# Replacements in an antibody Fv against a Paraglaciecola antiterminator

The target was a transcriptional antiterminator from Paraglaciecola, possibly one domain of the full protein. The antibody's site covered several strands, nearby loops and the chain's C-terminal end.

Target sequence: MKCAEQDYIEIACLYKLRVELLTKNDSRIEGVARDTKYNAHKQECIVIETIERLESVPLDTIIAMRALETNPHFTLLTFSS

Starting Fv: VH: QVQLVQSGAEVKKPGASVKVSCKASGYTFTDHFMHWVRQAPGQGLEWIGKIDPEDGETHFNQKFEDRATLTVDRSTSTVYMELSSLRSEDTAVYYCAKAENLAMDYWGQGTTVTVSS VL: DIQMTQSPSSLSASVGDRVTITCRTSGNVYGYFAWYQQKPGKAPKLLIYNADNLEDAVPSRFSGSGSGTDYTLTISSLQPEDFATYYCQHAFNTPWTFGGGTKVEIK

Modelled complex:
Amino acid sequence: MKCAEQDYIEIACLYKLRVELLTKNDSRIEGVARDTKYNAHKQECIVIETIERLESVPLDTIIAMRALETNPHFTLLTFSS
Amino acid sequence: QVQLVQSGAEVKKPGASVKVSCKASGYTFTDHFMHWVRQAPGQGLEWIGKIDPEDGETHFNQKFEDRATLTVDRSTSTVYMELSSLRSEDTAVYYCAKAENLAMDYWGQGTTVTVSS
Amino acid sequence: DIQMTQSPSSLSASVGDRVTITCRTSGNVYGYFAWYQQKPGKAPKLLIYNADNLEDAVPSRFSGSGSGTDYTLTISSLQPEDFATYYCQHAFNTPWTFGGGTKVEIK
Repeated sequence: MKCAEQDYIEIACLYKLRVELLTKNDSRIEGVARDTKYNAHKQECIVIETIERLESVPLDTIIAMRALETNPHFTLLTFSS
Repeated sequence: QVQLVQSGAEVKKPGASVKVSCKASGYTFTDHFMHWVRQAPGQGLEWIGKIDPEDGETHFNQKFEDRATLTVDRSTSTVYMELSSLRSEDTAVYYCAKAENLAMDYWGQGTTVTVSS
Repeated sequence: DIQMTQSPSSLSASVGDRVTITCRTSGNVYGYFAWYQQKPGKAPKLLIYNADNLEDAVPSRFSGSGSGTDYTLTISSLQPEDFATYYCQHAFNTPWTFGGGTKVEIK
């Protein structure tokens, strides 16, 4: 993930934006961006608060992030893949 | 200097299979999905499916799922598309294409497959 | 599957004209949208991704716009080398689907 792409991940977490993530396996994860953390396998993850649970999503599996609310930073971002 | 080089034209009879290769160079092969798209003569574009070269996971247009197979050889940076039980309707140019930004940013030159009795 | 209705199917225009090609989707694709140019005997070439992002080395006379179910490719000043067929494509979910194409002929 490029530096500019990581900046947008940090912005989403800083402002607690509601986002939809699209992952490599064509799964979608929707919720509030909370934080970034490393998992037990030393992969950096974004933590998404879904309706049911907190989900940790490895950054290198994310192919797109869509803002679910209007903000001055982005509407739709795509990453490599 | 991303480059996708496909195998040569094929002429097949109905009921046969065809296997088309796509050799990638100029980028990190395992970082990008490879897509396959076909175009019948005088027609538009039809998405067949995609493969993740890192683990070989595939996703198909359901129209092709029972006849199409995608495989990779990571050691040669090559993807293969096999289409079985060929019909005359499968006559088309078959393209491989590299994914980036949920789009196909580089395409192979195309492989013409002709199915005739 | 999301259906793509592209219009017009063909058009003729003069060098310097503003050309607009439209694509309507059967469901919301949320900006997961691309445009391609194809010249006879050649592979398609990516022009626009994410609805409005210009691909590197594509001339700035090309632009994309739209949201929801309505997307547009614009050529601000048509050039002789823009004679081609143009295709829209959504990437919201699988299968990816294409519009039927718009053949642009230069008068």

All structures and outcomes here were computed predictions, not laboratory measurements. Numbering is sequential along each chain, and residues without a heavy-chain or light-chain label belong to the target. Each candidate was built on the best design so far, called the baseline.

## Light-chain Y30E

Light-chain Y30, in CDR-L1, rested against R66. Compared with the baseline, the glutamate candidate showed a predicted loss of affinity and was dropped. Its backbone hydrogen-bonded to R66, but the ring packing was gone and the new acid sat near E20, where it was probably repelled.

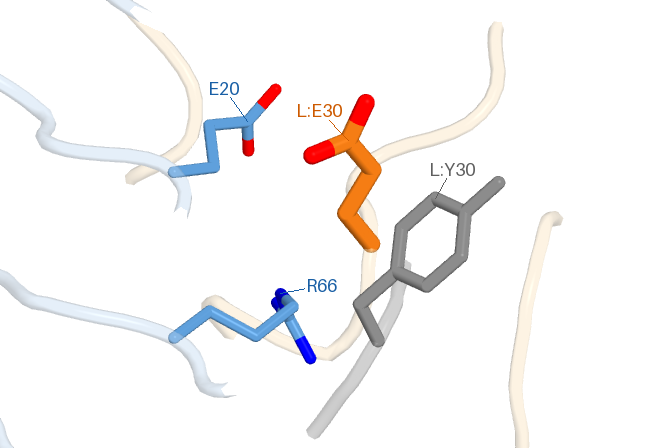
Light-chain Y30E near E20 and R66, with the old side chain gray, the new one orange and target residues blue. Throughout, dashed lines are the polar contacts of just the one model drawn; the description keeps to bonds found in a majority of the models.

## Heavy-chain N101H

Heavy-chain N101, in CDR-H3, lay against T78 and hydrogen-bonded to it. With histidine there, the Fv was expected to grip about as tightly as the baseline, which stayed in place. Histidine bonded to both the backbone and side chain of T78, apparently doing much the same job.

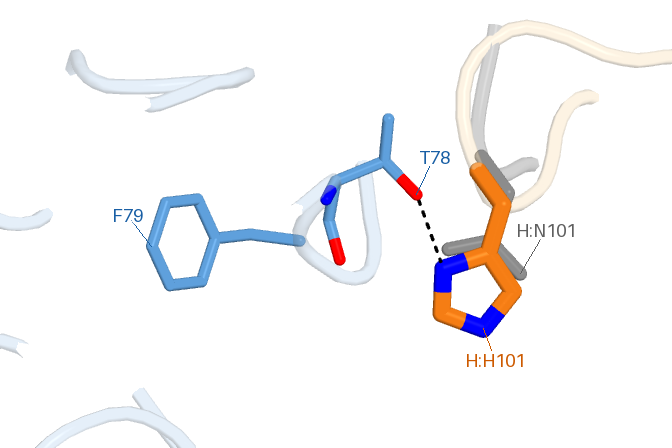
Heavy-chain N101H beside T78 and F79.

## Light-chain Y30R

Arginine took the place of the tyrosine lying against R66. According to the prediction, this made the Fv worse at holding the target, and it was not kept. The arginine formed a salt bridge with E20 and still leaned on R66, so the contacts did not explain the loss. Since neither charge had helped, the ring itself may have mattered.

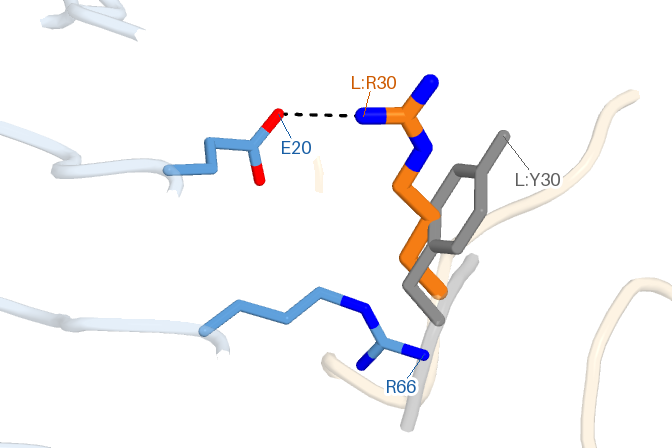
Light-chain Y30R with E20 and R66.

## Heavy-chain F33W

Heavy-chain F33, in CDR-H1, pressed against K24. In the tryptophan candidate the modelled hold was weaker, so phenylalanine stayed. Tryptophan kept that contact and added a hydrogen bond to the K24 backbone. Nothing in these contacts accounted for the result, though the larger ring may have fitted less comfortably.

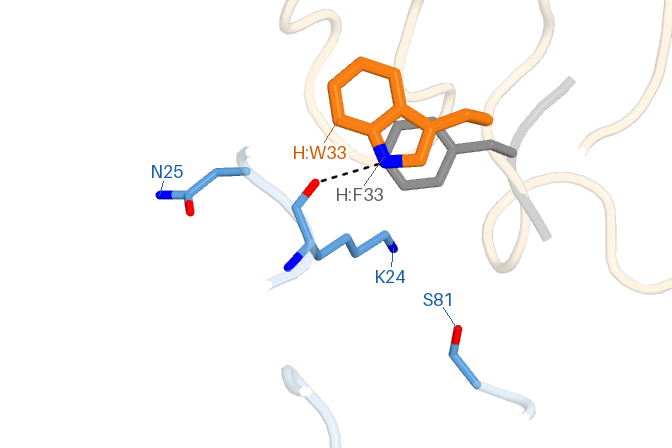
Heavy-chain F33W near K24, N25 and S81.

## Heavy-chain D31T with light-chain Y49L and F92Y

Heavy-chain D31 grazed S81, and light-chain Y49, a framework residue, grazed T78. Light-chain F92, in CDR-L3, met R28 through packing and a backbone hydrogen bond. This candidate showed a predicted gain in affinity and became the baseline.

The replaced positions made much the same contacts as before. Elsewhere, heavy-chain F33 gained a backbone-to-backbone hydrogen bond with S81, while heavy-chain E100 met S80 and formed a salt bridge with K2. The Fv may have seated better overall, but no single replacement could be credited.

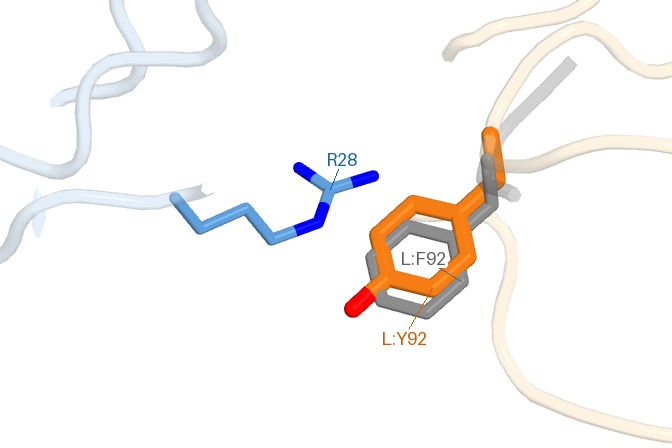
Light-chain F92Y beside R28.

## Heavy-chain F33L with light-chain Y92Q

The two outgoing rings lay against K24 and R28, respectively. Once both were replaced, the Fv was expected to grip more loosely, and the pair was discarded. The backbone bonds to S81 and R28 survived, but both packing contacts vanished. The rings had probably offered useful flat surfaces to those long, basic side chains.

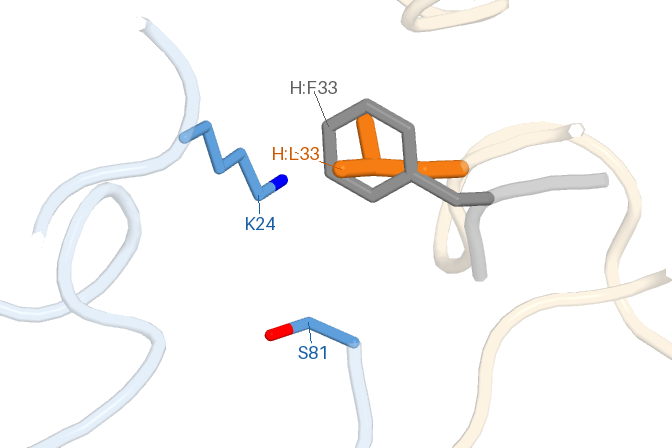
Heavy-chain F33L with K24 and S81.

## Light-chain L49T, Y92D and N93D

Light-chain Y92 leaned on R28, while light-chain L49 and N93 only brushed T78 and R28, respectively. The prediction made this candidate far worse at holding the target, and it was dropped. No reliable bound structure emerged, so new contacts could not be read. Acids near an arginine might seem attractive, but they may not have made up for losing the ring.

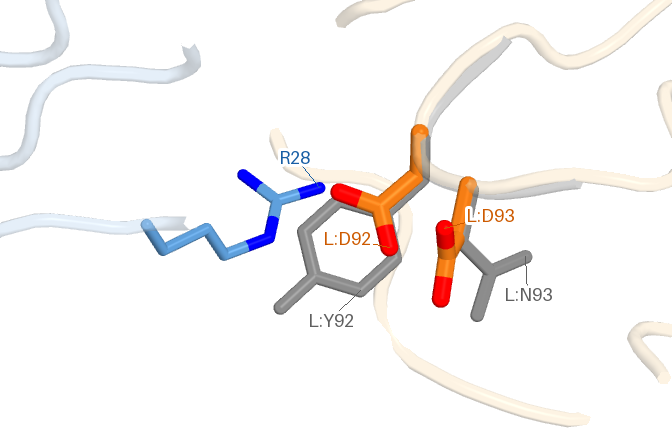
Light-chain Y92D and N93D near R28, overlaid on the earlier design's pose.

## Heavy-chain N101K

In this baseline, heavy-chain N101 packed and hydrogen-bonded with T78 and shared a backbone bond with F79. With lysine, the computed hold was stronger, and the replacement was carried forward.

Lysine kept the bonds made by its own backbone, gave up the side-chain bond, and lay along both T78 and F79. Its long hydrocarbon stem plausibly covered the strand better. Elsewhere, heavy-chain H59 gained a hydrogen bond to D26, and heavy-chain E100 lost its salt bridge with K2.

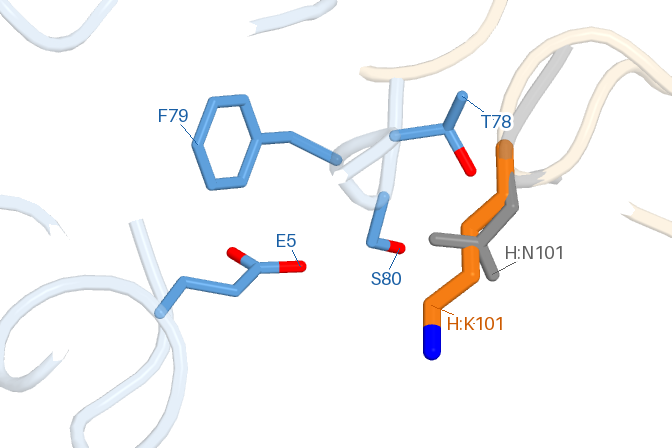
Heavy-chain N101K among E5, T78, F79 and S80.

## Heavy-chain F33Y with light-chain Y30H and Y32R

Heavy-chain F33 contacted K24 and S81, light-chain Y30 met R66, and light-chain Y32 covered A64 and L76. Against the baseline, this candidate showed a large predicted loss of affinity and was set aside. Its placement on the target was uncertain. Putting a charge over the nonpolar A64 and L76 was one possible cause, inseparable from the other replacements.

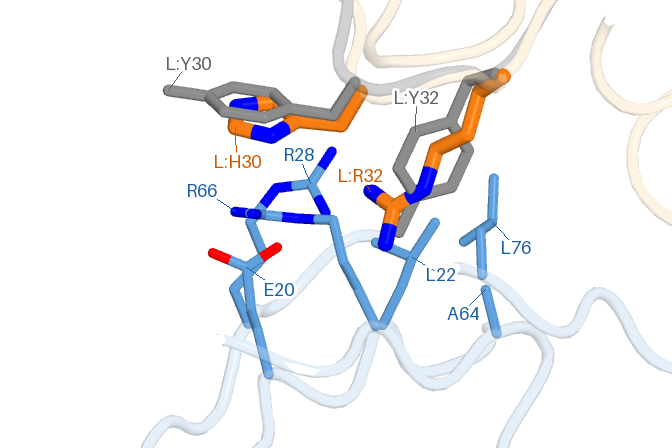
Light-chain Y32R and Y30H overlaid on the earlier design's pose, near E20, A64, R66 and L76.

## Heavy-chain K101N with light-chain Y30K

Heavy-chain K101 lay along T78 and F79, and light-chain Y30 against R66. With both replaced, the Fv was expected to grip far more loosely, so the baseline stood. There was no dependable structure to inspect. Undoing the lysine and again trading the ring for a charge may both have contributed.

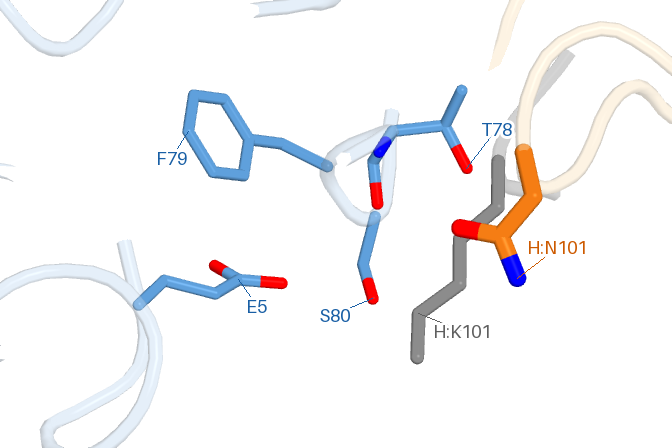
Heavy-chain K101N with E5, T78, F79 and S80.

## Heavy-chain E100D with light-chain G31L

Heavy-chain E100 touched and hydrogen-bonded to S80, while light-chain G31 scarcely reached L76. According to the prediction, the pair made the Fv better at holding the target, and both entered the baseline.

The shorter aspartate kept the S80 hydrogen bond, and leucine settled against T75. Adding a side chain where glycine had none was a plausible benefit, although neither replacement was tested alone.

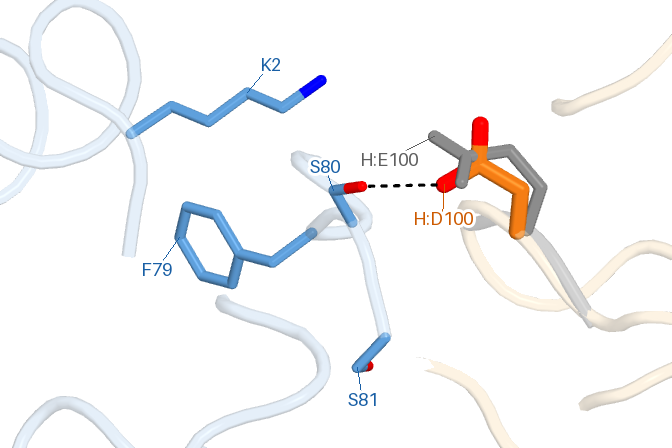
Heavy-chain E100D near K2, F79, S80 and S81.

## Light-chain Y32W

Light-chain Y32 now spanned A64, L76 and T78. In the tryptophan candidate the modelled hold was far weaker, and tyrosine was retained. The Fv could not be placed with confidence. Because this was a lone replacement, it suggested that the patch suited tyrosine's size or hydroxyl, and that being aromatic was not enough.

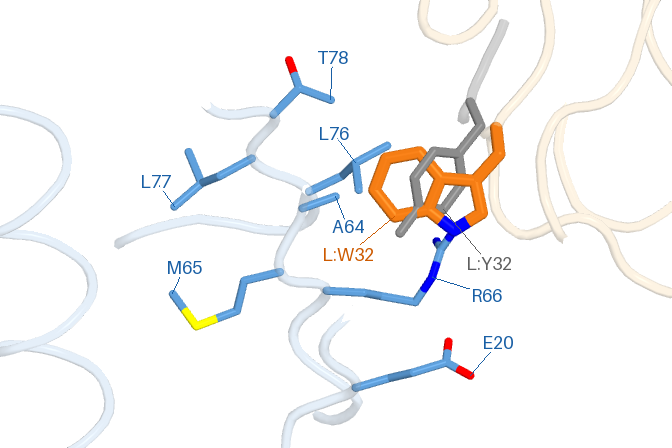
Light-chain Y32W with nearby target residues including A64, L76 and T78.

## Light-chain L31V and Y92W

Light-chain L31 rested on T75, and light-chain Y92 on R28. Relative to the baseline, this candidate showed a large computed loss of affinity and was rejected. Valine contacted L76 instead of T75, tryptophan kept the R28 contacts, and light-chain Y32 lost touch with T78. CDR-L1 may have fitted less well, but these modest shifts did not fully explain so large a drop.

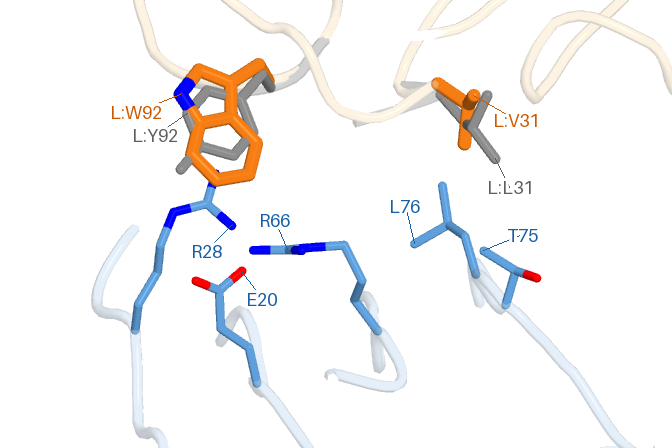
Light-chain Y92W and L31V with target residues including R28, T75 and L76.

## Light-chain Y30F and T94V

Light-chain Y30 lay against R66, and light-chain T94 just skimmed D26. After both replacements, the Fv was predicted to grip about as tightly as before, and neither was adopted. Phenylalanine preserved the R66 packing, while valine remained marginal to D26. Both lost hydroxyls therefore seemed dispensable.

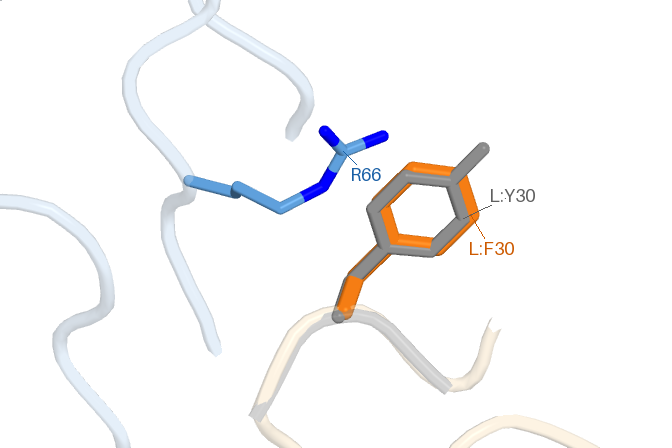
Light-chain Y30F beside R66.

## Heavy-chain D100N with light-chain Y92E

Heavy-chain D100 hydrogen-bonded to S80, and light-chain Y92 held R28 through packing and a backbone bond. The prediction made this pair far worse at holding the target, and it was not kept. No trustworthy bound arrangement resulted. Losing the ring beside R28 would fit the earlier losses, though removing the heavy-chain charge could also have mattered.

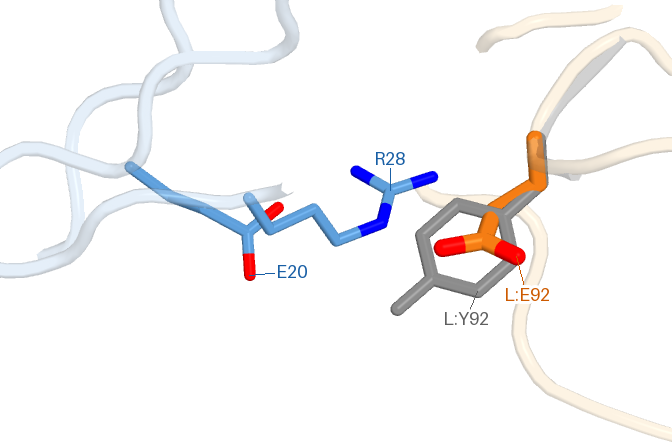
Light-chain Y92E near E20 and R28, overlaid on the earlier design's pose.

## The resulting Fv

The best design overall carried heavy-chain D31T, E100D and N101K with light-chain G31L, Y49L and F92Y. It was predicted to bind far better than the starting Fv, with a confidently modelled interface.

Final Fv: VH: QVQLVQSGAEVKKPGASVKVSCKASGYTFTTHFMHWVRQAPGQGLEWIGKIDPEDGETHFNQKFEDRATLTVDRSTSTVYMELSSLRSEDTAVYYCAKADKLAMDYWGQGTTVTVSS VL: DIQMTQSPSSLSASVGDRVTITCRTSGNVYLYFAWYQQKPGKAPKLLILNADNLEDAVPSRFSGSGSGTDYTLTISSLQPEDFATYYCQHAYNTPWTFGGGTKVEIK

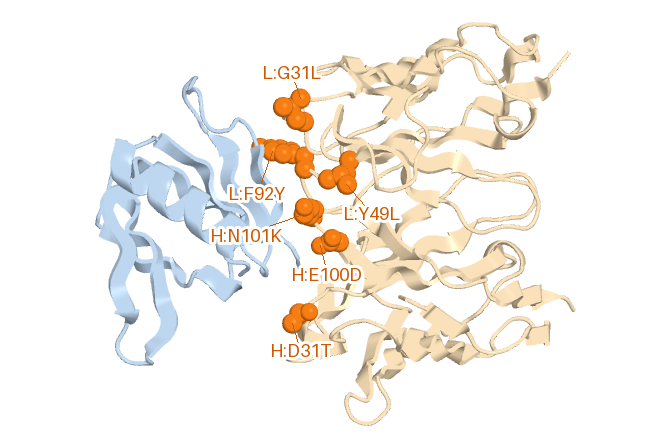
The final complex, with the target pale blue, the Fv pale orange and side chains that differ from the start as orange spheres.

## What this target wanted from a binder

The predictions favored aromatic rings against the target's long basic side chains: phenylalanine at heavy-chain 33 for K24, tyrosine or phenylalanine at light-chain 30 for R66, and tyrosine at light-chain 92 for R28. Tyrosine at light-chain 32 covered A64, L76 and T78.

Along the C-terminal stretch, they favored backbone hydrogen bonds and a lysine at heavy-chain 101 lying over T78 and F79. Aspartate at heavy-chain 100, bonding to S80, and leucine at light-chain 31, reaching T75, were favored as a pair. Heavy-chain K50 formed a salt bridge with D26, and heavy-chain L102 and light-chain N50 contacted T78, but these were never varied.

The changes to avoid were charged or non-aromatic substitutes for those rings, and enlargement to tryptophan. Every candidate containing one was predicted to bind more weakly, although many carried other replacements too. Even an added salt bridge or hydrogen bond did not guarantee a better predicted hold.